Researcher: The target is a lipocalin-like domain-containing protein from Sphingobacteriaceae: MKRLLLAFAIAGASLVTLNSCTKEYITNNFVPSQTMIYERVFGDWKRESSNRLYVELSVKELNAYYMDQGIVTLAMSQDGEKSYDAIPATIDGISYSFNYKLGIVRVYLEDPIMDNGVTINPPDKVFFKVSLTDADWVE

The starting minibinder is: MSEEDKKRLVRLIGRLIELKRILIERKIALEKAGGNDEYIKKRIKRVKERIRSITKVIIKILSQ

Predicted starting complex, target first:
Amino acid sequence: MKRLLLAFAIAGASLVTLNSCTKEYITNNFVPSQTMIYERVFGDWKRESSNRLYVELSVKELNAYYMDQGIVTLAMSQDGEKSYDAIPATIDGISYSFNYKLGIVRVYLEDPIMDNGVTINPPDKVFFKVSLTDADWVE
Amino acid sequence: MSEEDKKRLVRLIGRLIELKRILIERKIALEKAGGNDEYIKKRIKRVKERIRSITKVIIKILSQ
């Protein structure tokens, strides 16, 4: 708690000087880590090919601050949140991975062989746990 | 059979062997759970669907 207040005070002091200074005086802002859960069902997935699908998570908390100063962590539950698998992973022979951009996390489901004749289908229901974590810049 | 078809078959057969191993492991886990774990049953179903899909492709290549 005290370190959060100190970080905001440092950021505030730096921002006050921005009217007369260049970008090089921009101070890192600190925002607490956040965790969100998203449910997705069979029909939510978009098919790119027989062996590749994706689903998008609308993560409004994934703002410019986290894009610049943080990282997205993802886990997936297929058993009603009794357990979570860290993603990326291969589970029962299916590859799960993700990327992210401002406000959006996209999760991919792929057959690792990427054979056009092989068909895969998404699970009936999954829960995605998204965590947004920030850190201080290191020179 | 072409060299390309041979390479594709090797990959598909290797994948099929891996999936059959996974299927055996999940069936054993289901037996240990008393045969009624719905999560394990769903995983088995999905692995079987993959095996079926790959098997169809292998048969198609071999019947050309």
């Amino acid at each position: 708690m005290k370190r959060l207040l100190l970080a905001f005070a440092i950021a505030g002091a730096s921002l006050v000087t921005l009217n007369s200074c260049t970008k090089e005086y921009i101070t890192n802002n600190f925002v607490p880590s956040q965790t969100m859960i998203y449910e997705r069902v069979f029909g939510d997935w978009k098919r790119e090919s027989s062996n590749r699908l994706y689903v998008e998570l609308s993560v409004k908390e994934l703002n410019a601050y986290y894009m610049d100063q943080g990282i997205v962590t993802l886990a997936m539950s297929q058993d009603g949140e009794k357990s979570y698998d860290a993603i990326p992973a291969t589970i029962d022979g299916i590859s799960y991975s993700f990327n992210y951009k401002l406000g959006i996390v996209r999760v991919y489901l792929e057959d690792p062989i990427m054979d056009n004749g092989v068909t895969i289908n998404p699970p009936d229901k999954v829960f995605f746990k998204v965590s947004l974590t920030d850190a201080d810049w290191v020179e | 059979m072409s060299e390309e078809d041979k390479k594709r078959l090797v990959r598909l057969i290797g994948r099929l062997i891996e999936l059959k191993r996974i299927l055996i492991e999940r069936k054993i886990a289901l037996e240990k759970a008393g045969g009624n774990d719905e999560y394990i049953k769903k995983r088995i179903k999905r692995v079987k669907e993959r095996i079926r899909s790959i098997t169809k492709v292998i048969i198609k290549i071999l019947s050309q």

Modeller: Every structure and outcome here is a computed prediction, and none is a laboratory measurement.

Researcher: Consider L12P in the binder's first helix. Does it raise, lower or preserve binding?

Modeller: It lowers predicted binding sharply. L12 rests against the target's D115, whereas proline meets M114. Binder R11 picks up target I113, but R8 loses its salt bridge to target D115, R15 its contact with P112, and S53 its hydrogen bond to the T119 backbone. Proline cannot donate a backbone hydrogen bond, so it probably distorts the helix.

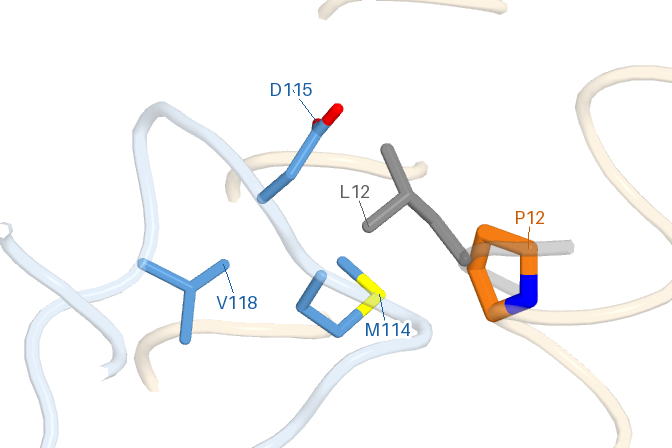
L12P, with the old side chain in gray, the new one in orange, and target residues M114, D115 and V118 in blue. Only one of the repeated predictions is pictured each time, with dashes for its possible hydrogen bonds; the text counts only contacts that most of the models share.

Researcher: True or false: relative to the incumbent, still the starting design, R46K in the second helix would favor binding.

Modeller: False; it is predicted to disfavor binding. R46 hydrogen-bonds to the target backbone at N121 and P122 and lies against P123. Lysine keeps only the P122 bond. Elsewhere, binder R50 gains target I94 and L12 leaves target D115. Arginine's broad, branched tip may span this loop better than lysine's amine.

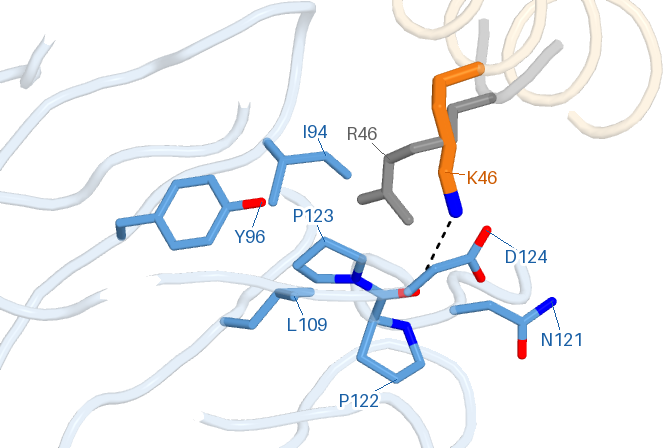
R46K beside target residues N121, P122 and P123.

Researcher: Briefly: V57F, late in the second helix, and binding?

Modeller: It impairs modelled binding. Valine sits against the target's G117 and V118, while phenylalanine meets D115 and G117. Again binder R50 gains target I94 and L12 loses target D115. The rigid aromatic ring may be too bulky to settle against this loop.

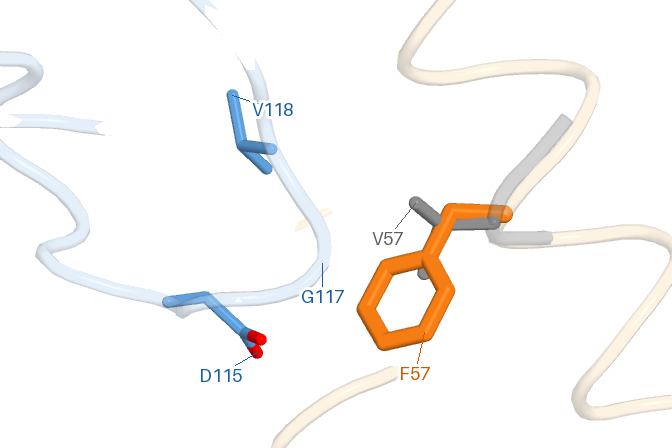
V57F with target residues D115, G117 and V118.

Researcher: Does binding get worse or better with Y39D, early in the second helix?

Modeller: Better, by prediction, and this variant becomes the incumbent. Tyrosine contacts the target's Q78 and D79, and aspartate keeps only D79. Binder R50 gains a hydrogen bond to the target's D92 backbone and contact with I94, while R46 loses its bond to target P122. An acid beside another acid is no obvious advantage, and the local contacts don't explain the gain.

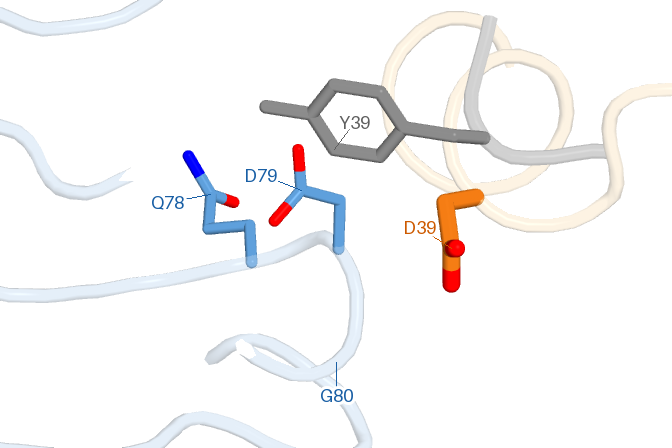
Y39D near target residues Q78, D79 and G80.

Researcher: Consider adding K42E in the second helix. Does it raise, lower or preserve binding?

Modeller: It roughly preserves predicted binding, so the incumbent stays. Lysine only grazes the target's D124. Glutamate comes into contact with it, bringing like charges together, yet at no clear cost. Perhaps water screens the repulsion.

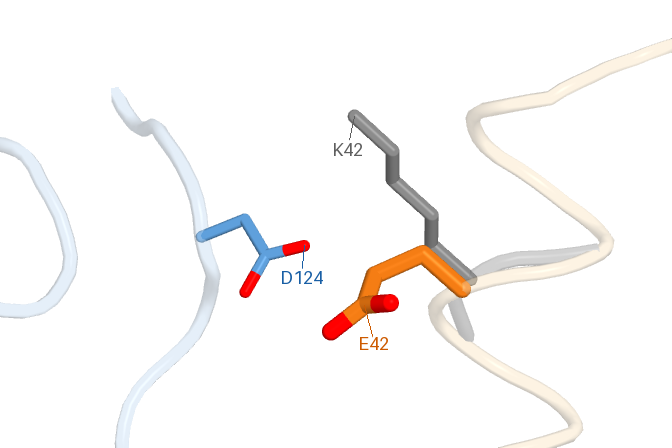
K42E next to target residue D124.

Researcher: True or false: R8I, in the first helix, would favor binding relative to the incumbent.

Modeller: False; it is predicted to disfavor binding strongly. R8 forms a salt bridge with the target's D115, while isoleucine finds no lasting partner. Binder L12 also loses target D115, R15 loses target P112, and R50 loses its bond to the target's D92 backbone. The long, positive side chain likely anchors this end of the helix, which a short hydrophobic one cannot do.

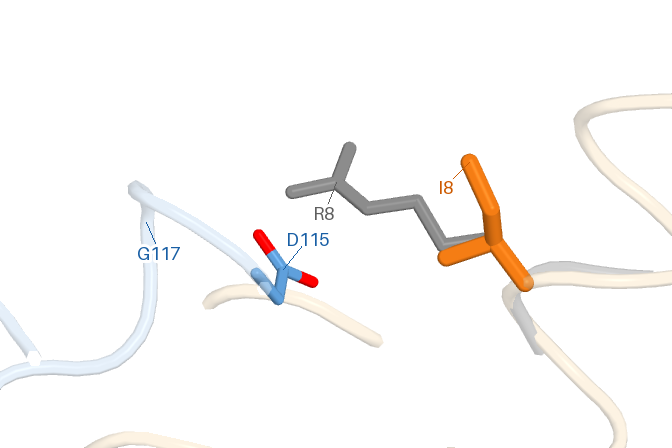
R8I with target residues D115 and G117.

Researcher: Briefly: S53N in the second helix, and binding?

Modeller: No real effect is predicted. Asparagine keeps serine's hydrogen bond to the target's T119 backbone and adds packing against V118 and T119. Meanwhile binder R50 gives up its bond to the target's D92 backbone and its contact with I94. The gains and losses may cancel, and the swap is not kept.

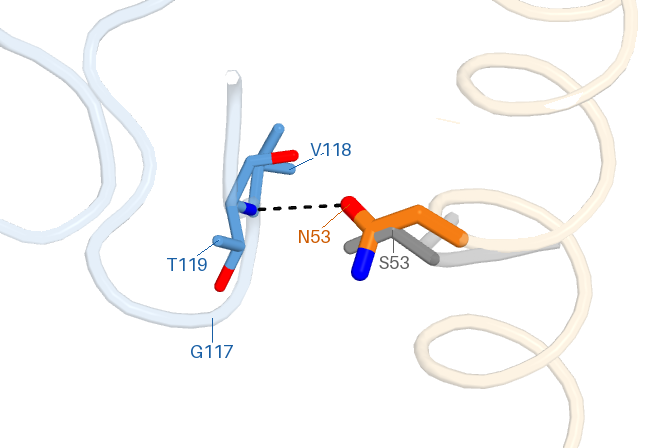
S53N alongside target residues G117, V118 and T119.

Researcher: Can you tell me whether binding gets worse or better with R50H, midway along the second helix?

Modeller: Far better, according to the prediction. In the incumbent, R50 hydrogen-bonds to the target backbone at D92 and G93 and lies against G93, I94 and I120. Histidine keeps I120, and both touches and hydrogen-bonds to the target's D111. A compact polar ring plausibly fits between that acid and the hydrophobic I120 better than a long, flexible arginine. The incumbent now carries Y39D and R50H.

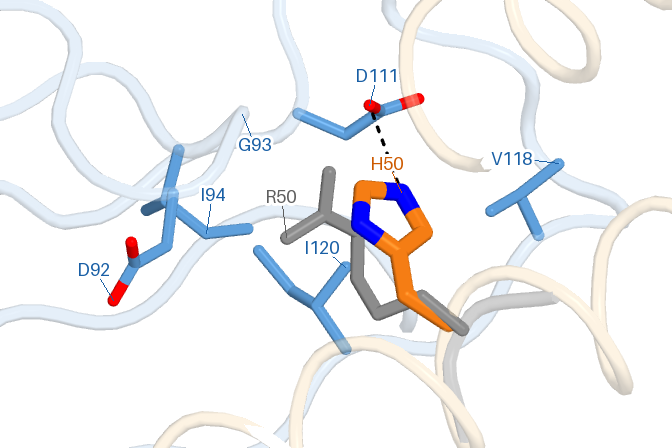
R50H among target residues D92, G93, I94, D111 and I120.

Researcher: Consider I22V in the first helix. Does it raise, lower or preserve binding?

Modeller: It preserves modelled binding, and the incumbent stands. Valine is a carbon smaller but still reaches the target's D92, which seems to be enough. Binder R15 stops packing against target G93, with no evident penalty.

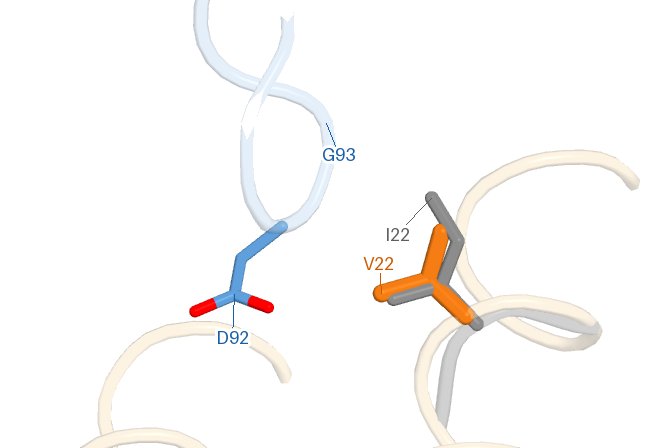
I22V beside target residues D92 and G93.

Researcher: True or false: K42S, in the second helix, would favor binding.

Modeller: False; predicted binding is essentially unaffected, so lysine stays. Serine turns a glancing contact with the target's D124 into a hydrogen bond. Since lysine, glutamate and serine all fare alike, this position probably contributes little.

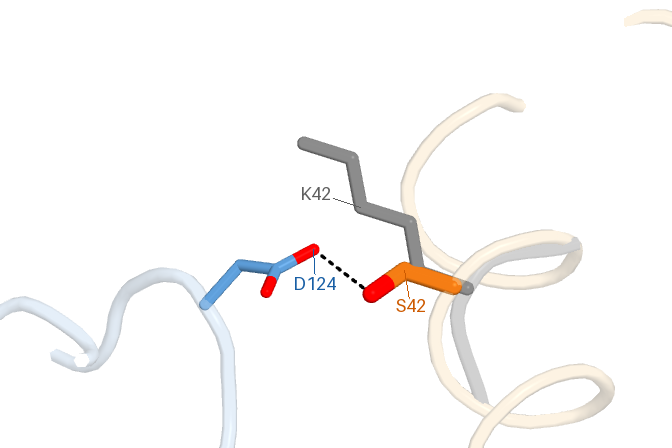
K42S facing target residue D124.

Researcher: Briefly: R15L in the first helix, and binding?

Modeller: Little or no computed effect. Arginine forms a salt bridge with the target's D111, hydrogen-bonds to the G93 backbone, and touches G93, P112 and I113. Leucine retains only P112 and I113, while binder R11 also reaches I113. Nonpolar packing may offset the lost polar interactions, which come at the cost of shedding water. The incumbent keeps R15.

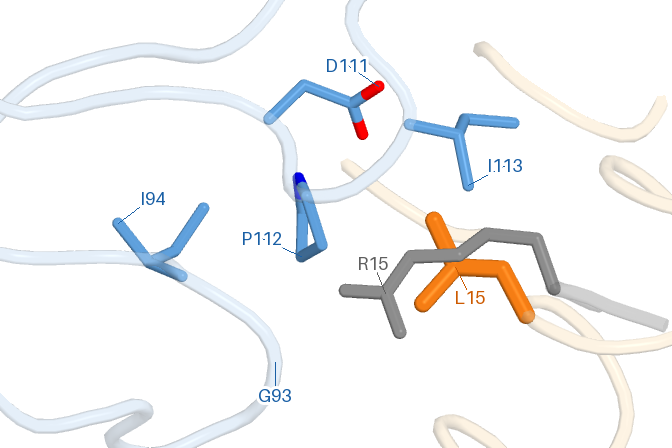
R15L with target residues G93, D111, P112 and I113.

Researcher: Is binding worse or better with the V47H variant, in the second helix?

Modeller: Most likely neither, as modelled, and valine remains. Both side chains rest on the target's D92, and histidine adds a hydrogen bond to its backbone. That bond may merely replace one to water.

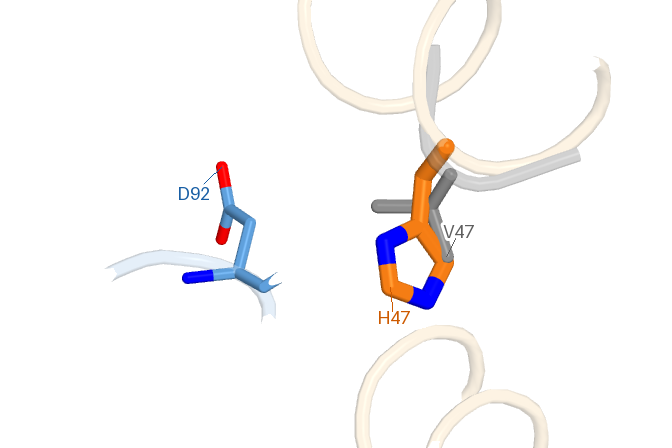
V47H next to target residue D92.

Researcher: Consider V57A, back near the end of the second helix. Does it raise, lower or preserve binding?

Modeller: It is expected to preserve it, and the swap is not carried forward. Alanine only brushes the target's G117 and V118, where valine sits firmly, and binder R15 loses its packing with target G93. Close contact at position 57 appears dispensable.

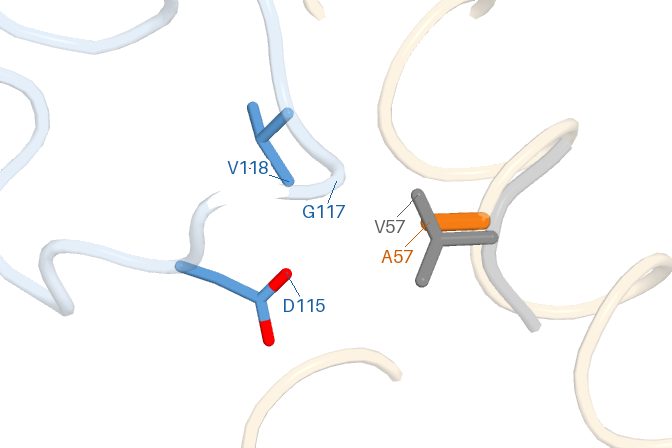
V57A near target residues D115, G117 and V118.

Researcher: True or false: D39N, early in the second helix, would favor binding over the incumbent.

Modeller: False; binding is predicted to stay about level, so D39 remains. Asparagine has nearly aspartate's shape without its charge, and it contacts the target's D79 as aspartate does. The negative charge therefore seems unimportant here.

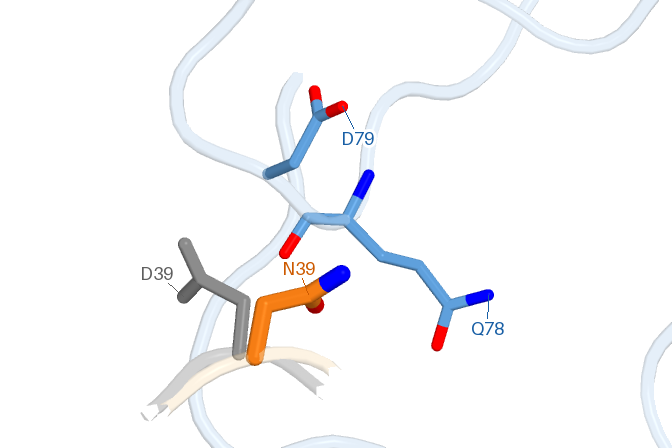
D39N with target residues Q78 and D79.

Researcher: Briefly: V57L and binding?

Modeller: No appreciable effect in the prediction, and the incumbent holds. Leucine keeps the target's G117 but loses V118, while binder S53 gains packing against target T119. With alanine, valine and leucine all tolerated, phenylalanine's setback looks more like a matter of bulk or shape than of losing V118.

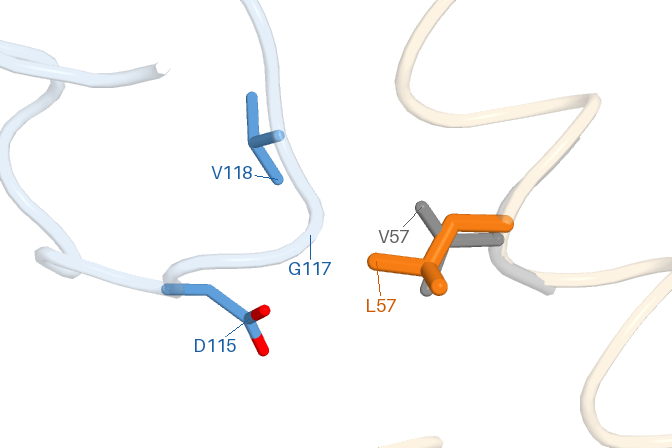
V57L alongside target residues D115, G117 and V118.

Researcher: Does binding get worse or better with E49D in the second helix?

Modeller: Most likely neither, by prediction, so glutamate stays. It only skims the target's N121, and the shorter aspartate makes no persistent contact. There was probably little to lose.

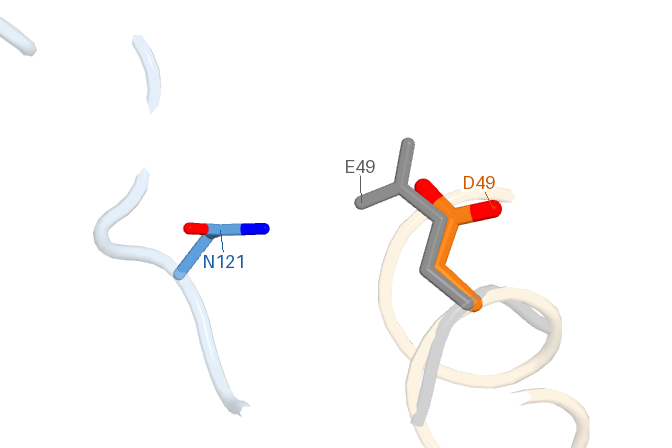
E49D near target residue N121.

Researcher: Consider R43Y, also in the second helix. Does it raise, lower or preserve binding?

Modeller: It preserves computed binding, leaving the incumbent in place. R43 touches the target's Q78 and D92 and forms a salt bridge with D92. Tyrosine keeps only Q78, and binder R46 gains a hydrogen bond to that same residue. The new bond may compensate, or binder R26 may be partner enough for target D92.

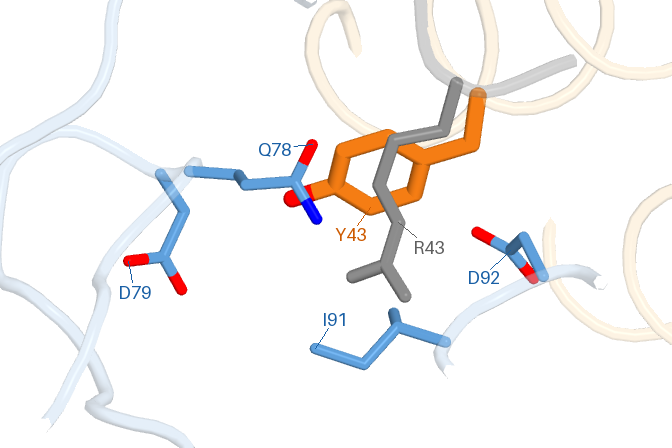
R43Y among target residues Q78, D79, I91 and D92.

Researcher: True or false: R26G, in the first helix, would favor binding.

Modeller: False; modelled binding is about the same, and the swap is not adopted. Glycine removes the salt bridge to the target's D92 and makes no stable contact of its own. Binder R43 is present in this variant, so the two arginines may cover for each other.

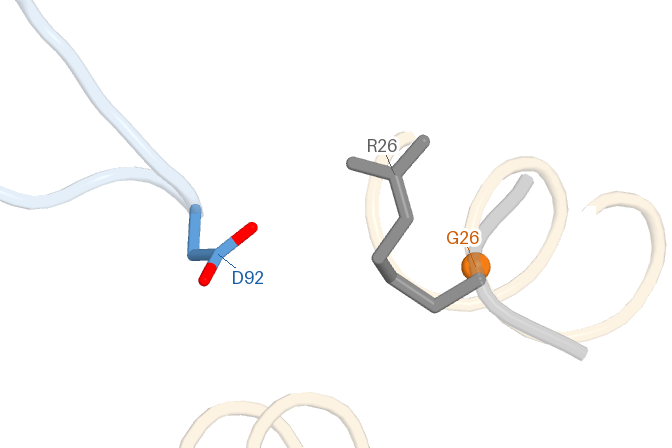
R26G beside target residue D92.

Researcher: Briefly: D39Y, restoring the binder's original tyrosine, and binding?

Modeller: No clear effect is predicted, so D39 stays. Aspartate contacts the target's D79, and tyrosine contacts D79 and G80. The advantage aspartate shows alongside binder R50 is not evident alongside H50. It may depend on the rest of the interface, though the contacts don't show how.

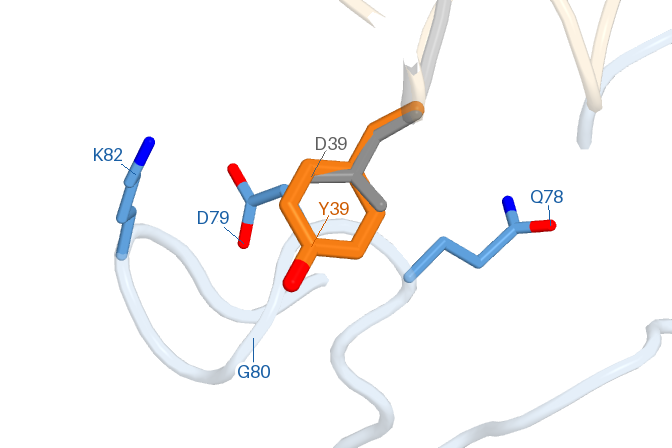
D39Y with target residues Q78, D79, G80 and K82.

Researcher: Which design comes out best overall?

Modeller: The one carrying Y39D and R50H, which has a confidently modelled interface and is predicted to bind far better than the start: MSEEDKKRLVRLIGRLIELKRILIERKIALEKAGGNDEDIKKRIKRVKEHIRSITKVIIKILSQ

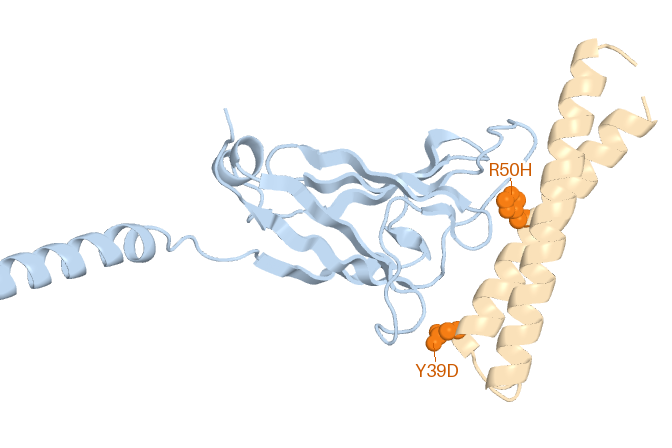
The whole final complex, with the target in pale blue, the binder in pale orange, and the side chains changed by Y39D and R50H as orange spheres.

Researcher: What does this target want from a binder?

Modeller: The predictions favor two helices that meet the target's acidic side chains and exposed loop backbone at particular points. Binder position 8 wants a long, positive side chain, arginine here, to pair with target D115. Position 46 prefers arginine to lysine along target N121 to P123. Position 50 gives the largest gain, with histidine hydrogen-bonding to target D111 and resting against I120.

Other binder positions are more forgiving. The salt bridges from R15, R26 and R43 can each be given up singly, although losing them together is untested. Extra hydrogen bonds from positions 42 and 47 bring no predicted benefit, and with H50 present, position 39 accepts aspartate, asparagine or tyrosine. Position 57 suits a small or medium aliphatic side chain. The predictions argue against phenylalanine there, against proline in place of L12 within the first helix, and against trading R8 for a short hydrophobic residue.